# Questions and answers on an antibody Fv against a reductase from Rhodospirillales

What stands out on this target surface? R10, a positively charged residue in a loop. It leads into a strand, L11 to E18, whose backbone is open to pairing, with helices alongside that offer greasy residues such as I106, V110 and L113. The target is a ribonucleoside-diphosphate reductase from Rhodospirillales, an enzyme family that makes the building blocks of DNA.

Target: MERQRLPNRRLCLTETLEWCEHTWLMNVGFDVDGRVREVFIDGNKVGSLFEGLLDDACVLVSHLLQIGRTPADLVRRLGGSEAEPASPIGLVARQLARLEADAGVIVREVYALAGQRGAAE

The binder is an antibody Fv with two chains, VH and VL, each numbered sequentially from its first residue.

Starting design: VH: EVQLVESGGGVVQPGRSLRLSCAASGFTLSGYFMHWVRQAPGKGPEWVAVIFGDGSNKHSADSVKGRFTISRDNSFNTLYLQMNSLGPEDTAVYYCARLVLSGLQFEGEDYEDFWGQGTLVTVSS VL: QSVLTQPPSVSGAPGQRVTISCTGSSSNIGYYNGVHWYQQLPGRAPKLLIFDNNNRPSGVPDRFSGSKSGTSASLAITGLQTEDEAYYYCQSSENIFKNYVFGGGTKVTVL

Predicted starting complex, target first:
């Protein structure tokens, strides 16, 4: 399965992620087709085991997305229900699915407009 | 340099129509999301409408839906707002703007908004 | 009437720190991570001051900073100067490219 690389000029979205008492910035990278290919968390405290595991989980999720899995695939496989995730990475997967559904068309248009500006410049 | 210059504002009676224009220079309109934002006296800004792409993608706030239509003419690099059925609640300074999208950014790009000077629309009997 | 709630005014002496709160809901600030802040000088259009919670456009001094937590955001101005006397507005969205929502504004007065 071939890895889908992000473009050099990446379109990103940042969203606040809340789980119980924890708050993080979730950064989401999109490819030119409006698919989510990358996720990482900012604001984790250095040395926290819990947040270190979440960082590593996001690395693995990003790899899965880049080899062709979708956020919806991940939601189906992770614990909890479709309505209520059982873990922070389950919440990440659900937010990625929602963002891809909500933003995919507009992301494609933003990439297209940026290409037009680059060519004119 | 990027410039946006609105025109077409004025005093009108309730129920009338106005068409606002926004002349853009220093960039090509069709490459950007373009907005109308209005600001009633003493109030915060209120988003009115957006247009992007070839002009077929356009949306407006619920408060003006069905009455206001955003459009553009890429040949003249000009943005428009057609305002029908005006009421006193539409009294405001109307800005055309090139805004930074909320949350959706190219990584590492320096983002800057651009606003026109605004054009005043007063709806009074 | 504004979807986002800001205090109507704050004040501080030159050199002091002031903060401006912006309270929204799970439908905007708590959902999308893209709180913008604008400065509006008298007789002028608003101008972007902070984008996406804590990023400064070129030319904005580092004494302006932003933060977001839960359904609220905050703008901080340190080293307050007389030219900072202006109205400040927060902005979020209830959709990525539409349904932008603004605060009612906060007047910063320099004493």
């Amino acid at each position: 399965m071939e890895r889908q690389r992000l473009p050099n000029r990446r379109l990103c979205l940042t969203e606040t992620l809340e789980w119980c008492e924890h708050t993080w910035l979730m950064n989401v990278g999109f490819d030119v087709d409006g698919r989510v290919r990358e996720v990482f968390i900012d604001g984790n405290k250095v040395g926290s085991l819990f947040e270190g595991l979440l960082d590593d989980a996001c690395v693995l999720v990003s790899h899965l997305l880049q080899i062709g899995r979708t956020p919806a695939d991940l939601v189906r496989r992770l614990g909890g229900s479709e309505a209520e995730p059982a873990s922070p990475i389950g919440l990440v997967a659900r937010q990625l699915a929602r963002l891809e559904a909500d933003a995919g068309v507009i992301v494609r248009e933003v990439y297209a407009l940026a290409g037009q500006r680059g060519a004119a410049e | 340099e990027v410039q946006l210059v609105e025109s077409g504002g004025g005093v009108v009676q309730p129920g009338r129509s106005l068409r606002l224009s926004c002349a853009a220079s220093g960039f090509t309109l069709s490459g950007y999301f373009m907005h109308w934002v209005r600001q009633a006296p003493g109030k915060g800004p209120e988003w009115v409408a957006v247009i992007f792409g070839d002009g077929s993608n356009k949306h407006s706030a619920d408060s003006v839906k069905g009455r206001f239509t955003i459009s553009r003419d890429n040949s003249f690099n000009t943005l428009y707002l057609q305002m029908n059925s005006l009421g006193p609640e539409d009294t405001a300074v109307y800005y055309c703007a090139r805004l930074v999208l909320s949350g959706l950014q190219f990584e590492g790009e320096d983002y800057e908004d651009f606003w026109g000077q605004g054009t005043l629309v007063t709806v009074s009997s | 009437q504004s979807v986002l709630t800001q205090p109507p005014s704050v004040s501080g002496a030159p050199g002091q720190r002031v903060t401006i709160s912006c309270t929204g809901s799970s439908s905007n600030i708590g959902y999308y991570n893209g709180v913008h802040w604008y400065q509006q000088l008298p007789g002028r259009a608003p101008k972007l001051l902070i984008f996406d919670n804590n990023n400064r456009p070129s030319g904005v001094p580092d004494r302006f900073s932003g933060s977001k937590s839960g359904t609220s955001a905050s703008l901080a101005i340190t080293g307050l100067q007389t030219e900072d006397e202006a109205y400040y507005y927060c902005q979020s969205s209830e959709n990525i490219f539409k349904n932008y929502v603004f605060g009612g504004g906060t007047k910063v007065t320099v004493l």

How does the starting design hold on? In the model, VH CDR-H3 lies along the strand: G103, Q105 and E107 pair backbone to backbone with target T14, C12 and R10. VH L104 and F106 fill greasy ground between them, and VL reaches the strand's far end.

Where do the verdicts come from? Structures and outcomes alike are computed, not measured: each statement about binding rests on a predicted score for the interface.

## 1. Would the binder bind better or worse after VH G103->Y and VH E107->Q?

Worse, by prediction, so the best design so far stays as it is. Both residues sit in CDR-H3. G103 pairs through its backbone with target T14, while E107 pairs with R10, packs against it and forms a salt bridge to it. The variant's model gives no trustworthy placement for either new residue. Glutamine is neutral, so losing the charge attraction to R10 probably hurts, but the two substitutions can't be separated.

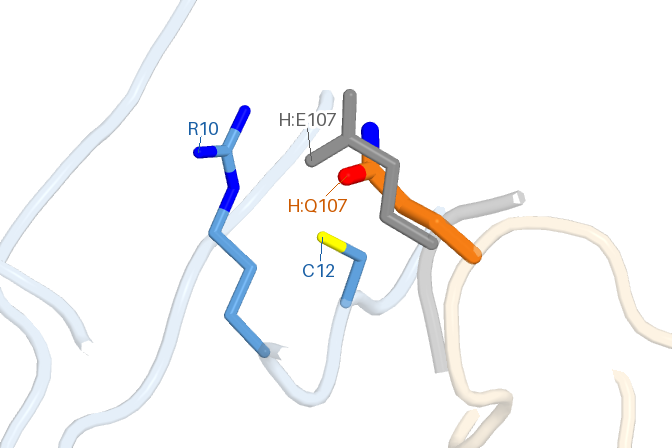
Close-up of VH E107->Q near target R10 and C12, with the old side chain in gray, the new one in orange and the target's residues in blue. These views use one predicted model apiece and draw its polar contacts as dashes; the description keeps to bonds found in a majority of the models.

## 2. After VH F52->Y and VH L104->R, is binding to the target going down?

Yes, the prediction is that it goes down a long way, and the variant is dropped. F52, in CDR-H2, packs on target I106 and E109. L104, in CDR-H3, nestles among L11, L13, F30 and V107. Neither contact set can be confirmed afterwards, because the modelled pose is unreliable. Arginine's charge is a poor match for that greasy pocket, which is a likely reason, though F52->Y is also present.

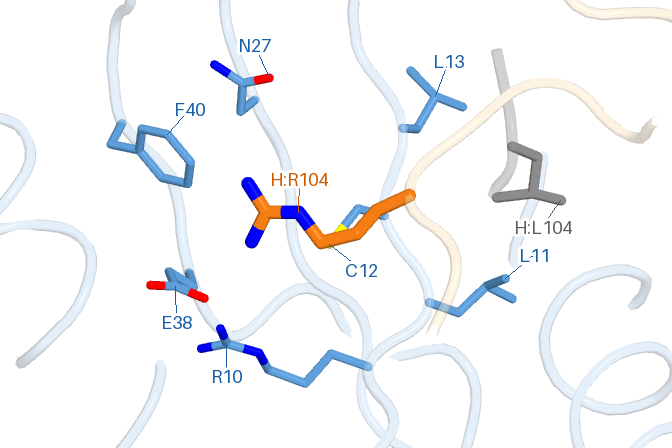
Close-up of VH L104->R, laid onto the earlier design's pose, with target R10, L11, C12, L13, N27, E38 and F40.

## 3. What are VH L104->Q and VL Y31->H likely to do to binding?

Likely diminish it, and by a large margin; the best design so far is unchanged. VH L104 again gives up its place among L11, L13, F30 and V107. VL Y31, in CDR-L1, starts out packed on target R98 and hydrogen-bonded to R98 and D102. The model doesn't place the replacements with any confidence. Glutamine has no charge but is still polar, so it probably suits the greasy pocket poorly. How much the histidine adds is unknown.

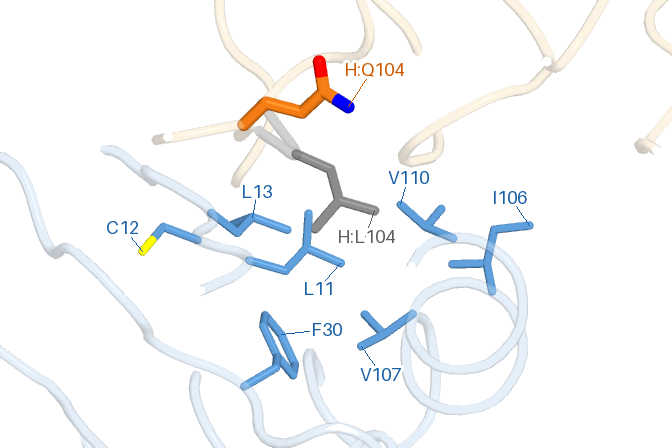
Close-up of VH L104->Q, laid onto the earlier design's pose, with target L11, C12, L13, F30, I106, V107 and V110.

## 4. Does VH Q105->W sacrifice binding strength?

Yes, predicted strength is sacrificed, and the variant is not kept. Q105 sits mid-CDR-H3, and its recorded contact is backbone pairing with target C12, not a side-chain contact. With tryptophan there, the model no longer settles on a reliable pose. The substitution stands alone, so the loss belongs to it. Tryptophan's bulk may be the trouble, but the contacts don't show how.

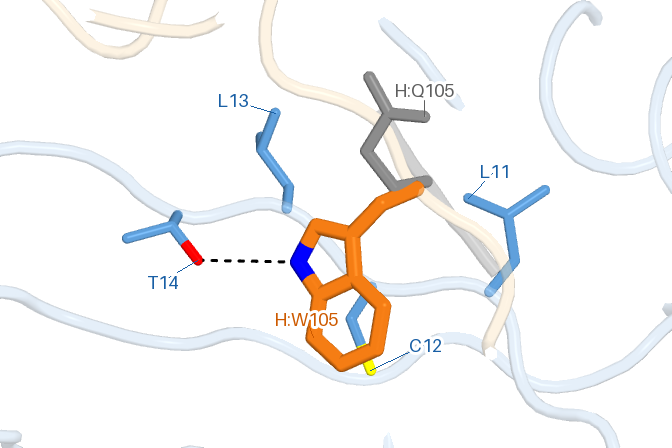
Close-up of VH Q105->W with target L11, C12, L13 and T14.

## 5. Would the binder bind better or worse after VH G31->W and VL G34->L?

Better, and by a large predicted margin: this variant becomes the best design so far. VH G31, in CDR-H1, had offered only a backbone hydrogen bond to target R117; W31 packs on L113, R117 and A120. VL G34, in CDR-L1, had no steady contact; L34 packs on T14 and E15. Nearby, VL Y32, N33 and N53 gain hydrogen bonds to T16, while Y31 loses its bond to D102 and I96 its packing on A103. The added side-chain surface probably helps, but the credit can't be divided.

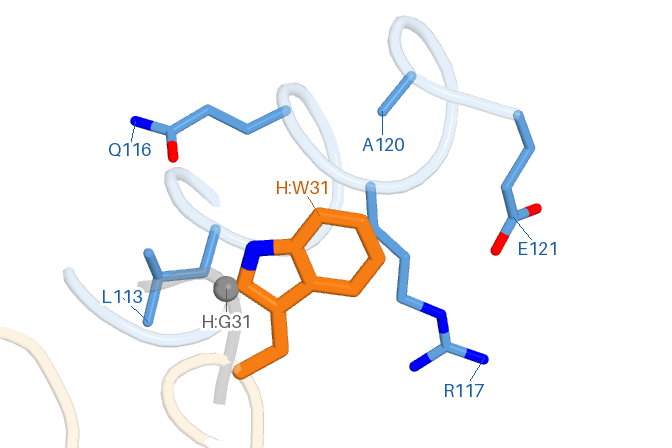
Close-up of VH G31->W with target L113, Q116, R117, A120 and E121.

## 6. After VH Q105->R, is binding to the target going down?

No, it is predicted to go up instead, and R105 is carried forward. Being alone, the substitution earns the gain. Yet the listed contact is the same before and after: residue 105 pairs backbone to backbone with target C12. The contacts therefore don't explain the improvement. They do show that arginine leaves the pairing intact.

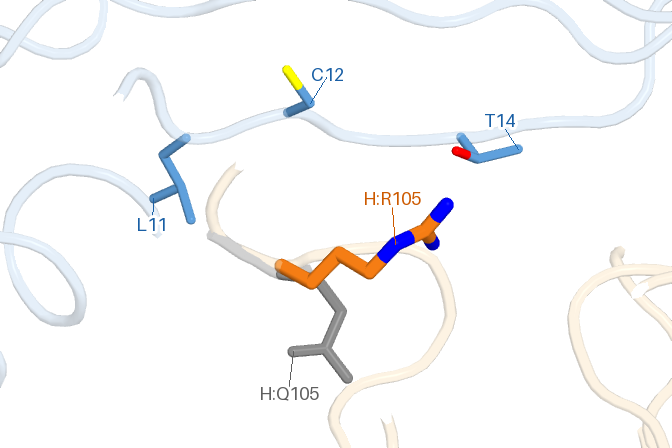
Close-up of VH Q105->R with target L11, C12 and T14.

## 7. What are VH F52->Y and VH F106->M likely to do to binding?

Likely diminish it, by a large margin, so both are set aside. Y52 keeps the packing of F52 on target I106 and E109. M106 still packs on L11, Y111 and A114 and picks up R9, but loses V110. The neighboring VH E107 also loses its backbone pairing with R10. New contacts appear, including a salt bridge from VH E109 to target R117, without rescuing the prediction. Methionine lacks phenylalanine's aromatic ring, which may matter here, but the pair leaves that open.

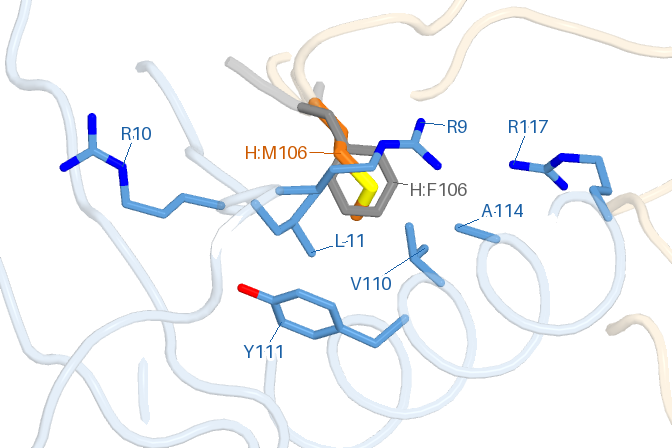
Close-up of VH F106->M with target R9, R10, L11, V110, Y111, A114 and R117.

## 8. Does the pair VH W31->E and VH G103->Y sacrifice binding strength?

Yes, the model expects strength to be sacrificed, and the best design so far stands. W31 packs on target R117 and A120 and makes a backbone hydrogen bond to R117; E31 has no steady contact at all. Y103, by contrast, keeps the backbone pairing with T14. Glutamate lacks tryptophan's broad aromatic surface, so the lost packing is a plausible cause, though Y103 could contribute too.

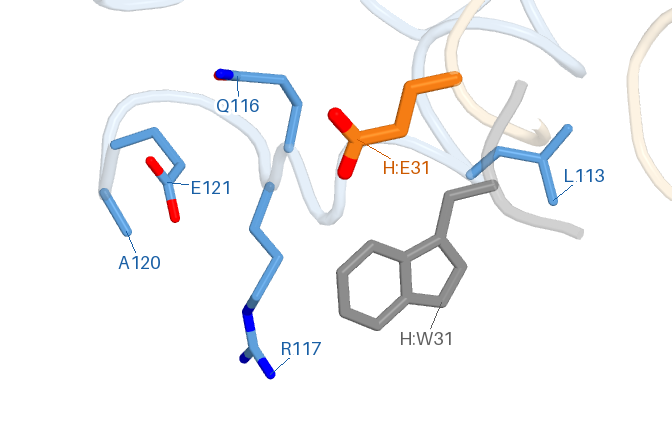
Close-up of VH W31->E with target L113, Q116, R117, A120 and E121.

## 9. Would the binder bind better or worse after VH R105->K and VH F106->P?

Much worse, on the computed verdict, and neither is kept. R105 pairs through its backbone with target C12, and F106 packs on L11, V110, Y111 and A114. The variant's model can't be trusted to place either replacement. Lysine preserves the positive charge, whereas proline is smaller than phenylalanine and not aromatic, so the change at 106 is the likelier culprit. That remains an inference, since they came together.

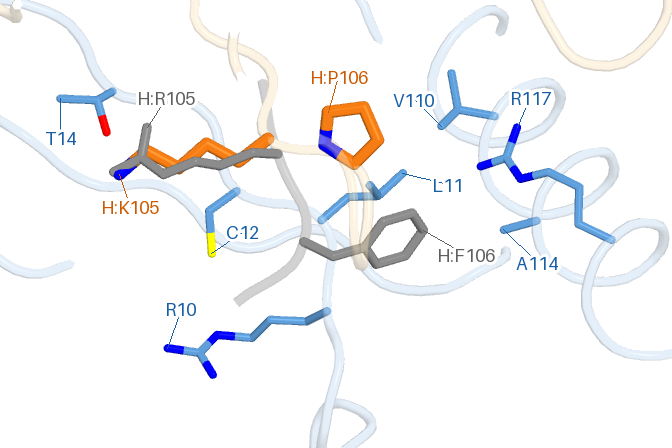
Close-up of VH F106->P and VH R105->K with target R10, L11, C12, T14, V110, A114 and R117.

## 10. After VL N33->G, is binding to the target going down?

Yes, sharply, according to the prediction, and N33 stays. This CDR-L1 substitution is alone, so the loss is its own. Surprisingly, the backbone hydrogen bond from residue 33 to target T16 survives. What disappears is the backbone pairing of neighboring VL Y32 with T16, even as VL Y31 regains contacts with R98 and D102. Glycine has no side chain and is more flexible, which may leave the loop less well held.

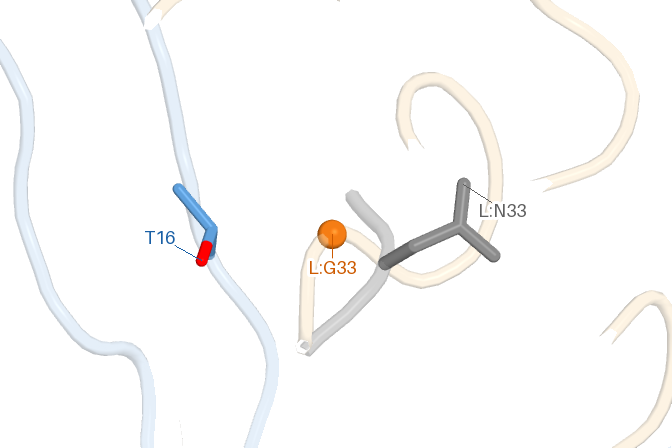
Close-up of VL N33->G with target T16.

## 11. What are VL L34->D and VL D52->E likely to do to binding?

Likely diminish it, again by a large margin, so the best design so far is untouched. L34 packs on target T14 and E15; D34 only grazes that area. In CDR-L2, D52 has slight contact with T14 and L25, and E52 keeps only the T14 part. VL Y32 and N33 also lose their hydrogen bonds to T16. Aspartate brings a negative charge close to negative E15, a probable source of repulsion, but the share due to D52->E is unknown.

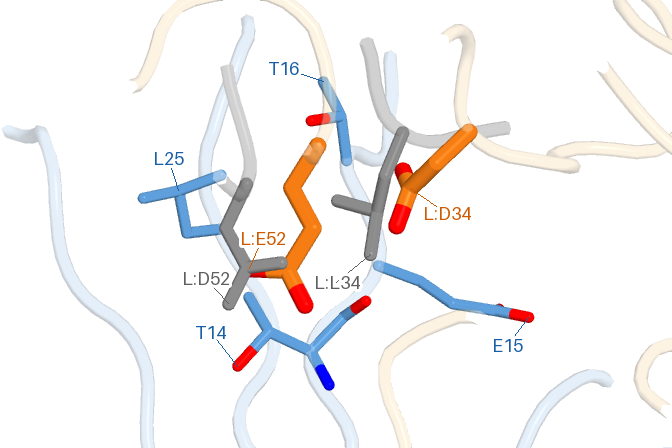
Close-up of VL L34->D and VL D52->E with target T14, E15, T16 and L25.

## 12. Does the pair VH G108->N and VL N54->W sacrifice binding strength?

No, predicted strength improves, and this variant becomes the best design so far. VH G108, in CDR-H3, had only a slight contact with target R9, and N108 has none that is steady. VL N54, in CDR-L2, merely brushed L25; W54 packs on T23, W24, L25, G43 and N44. VL Y32 also gains packing and a hydrogen bond to Q95. The large aromatic surface of W54 is the likelier source of the gain, although N108 came with it.

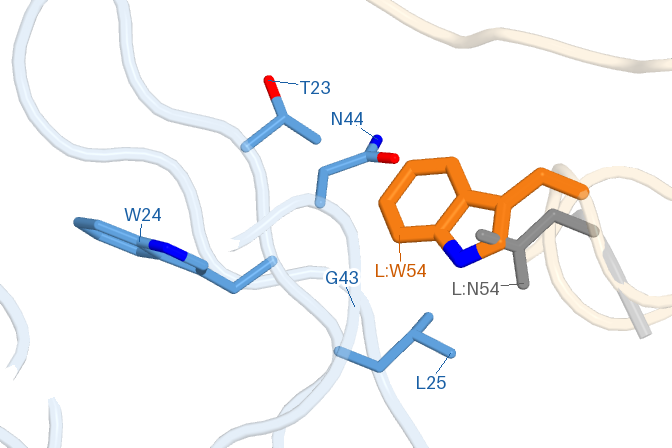
Close-up of VL N54->W with target T23, W24, L25, G43 and N44.

## 13. Would the binder bind better or worse after VH F106->Q and VH E107->A?

Worse, the model suggests, and both are left behind. F106 packs on target R9, L11, V110, Y111 and A114; Q106 keeps only L11 and adds a hydrogen bond to R117. A107 retains the backbone pairing and packing with R10, but not the side-chain hydrogen bond E107 made to R10's backbone. Polar glutamine probably can't replace phenylalanine's greasy contact, though the loss may be shared with A107.

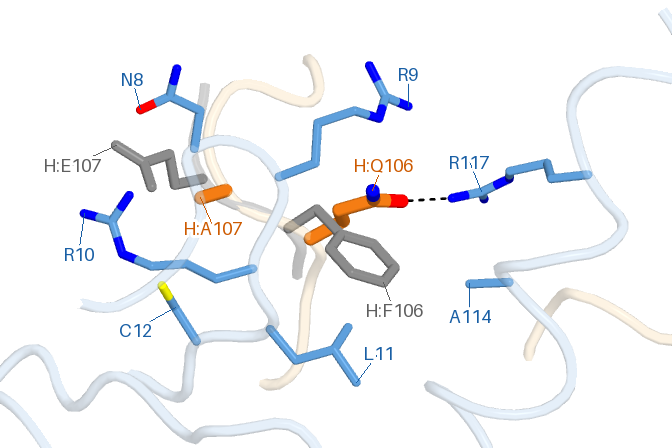
Close-up of VH F106->Q and VH E107->A with target N8, R9, R10, L11, C12, A114 and R117.

## 14. After VH G53->L and VL N55->H, is binding to the target going down?

Yes, it is expected to go down, and the best design so far keeps both original residues. The new side chains do make contact: L53, in CDR-H2, packs on target V110 and L113, and H55, in CDR-L2, on L25. But neighboring VH F52 loses its packing on E109, V110 and L113. The bulk of L53 may cost F52 its place, so the local gain isn't a net one. The histidine's effect can't be isolated.

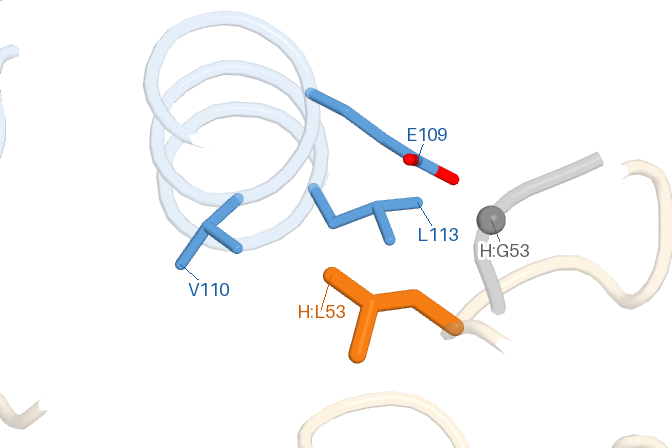
Close-up of VH G53->L with target E109, V110 and L113.

## Which design comes out best, and what does this target want?

The overall best is the variant from question 12, predicted to bind far better than the start. It carries VH G31->W, Q105->R and G108->N, with VL G34->L and N54->W.

Final design: VH: EVQLVESGGGVVQPGRSLRLSCAASGFTLSWYFMHWVRQAPGKGPEWVAVIFGDGSNKHSADSVKGRFTISRDNSFNTLYLQMNSLGPEDTAVYYCARLVLSGLRFENEDYEDFWGQGTLVTVSS VL: QSVLTQPPSVSGAPGQRVTISCTGSSSNIGYYNLVHWYQQLPGRAPKLLIFDNWNRPSGVPDRFSGSKSGTSASLAITGLQTEDEAYYYCQSSENIFKNYVFGGGTKVTVL

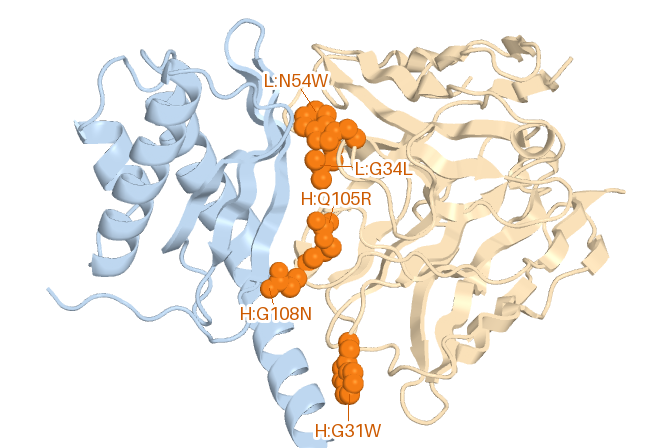
The whole final complex, with the target in pale blue, the binder in pale orange and the side chains that differ from the start as orange spheres.

Which positions carry the interface? CDR-H3 is the core. The predictions favor keeping its backbone pairing with target R10, C12 and T14, leucine at VH 104 for the greasy pocket, and phenylalanine at VH 106. Arginine and glutamine at 104, and methionine, proline and glutamine at 106, all appear in losing variants, though always with a partner. Glutamate at VH 107 suits positive R10; glutamine and alanine there also lost in pairs. At VH 105, arginine helps and tryptophan hurts, each on its own.

What belongs around that core? Broad aromatic side chains look favorable at VH 31, beside R117, and at VL 54, over T23 to L25, G43 and N44. Leucine is favored at VL 34 and asparagine at VL 33, where glycine alone is costly.

What should be avoided? The predictions speak against charge in the pocket of VH L104, a negative charge near target E15, and probably added bulk at VH 53 that disturbs F52. One blemish remains: VH D54 sits close to target E109, and both are negative. No variant tests it.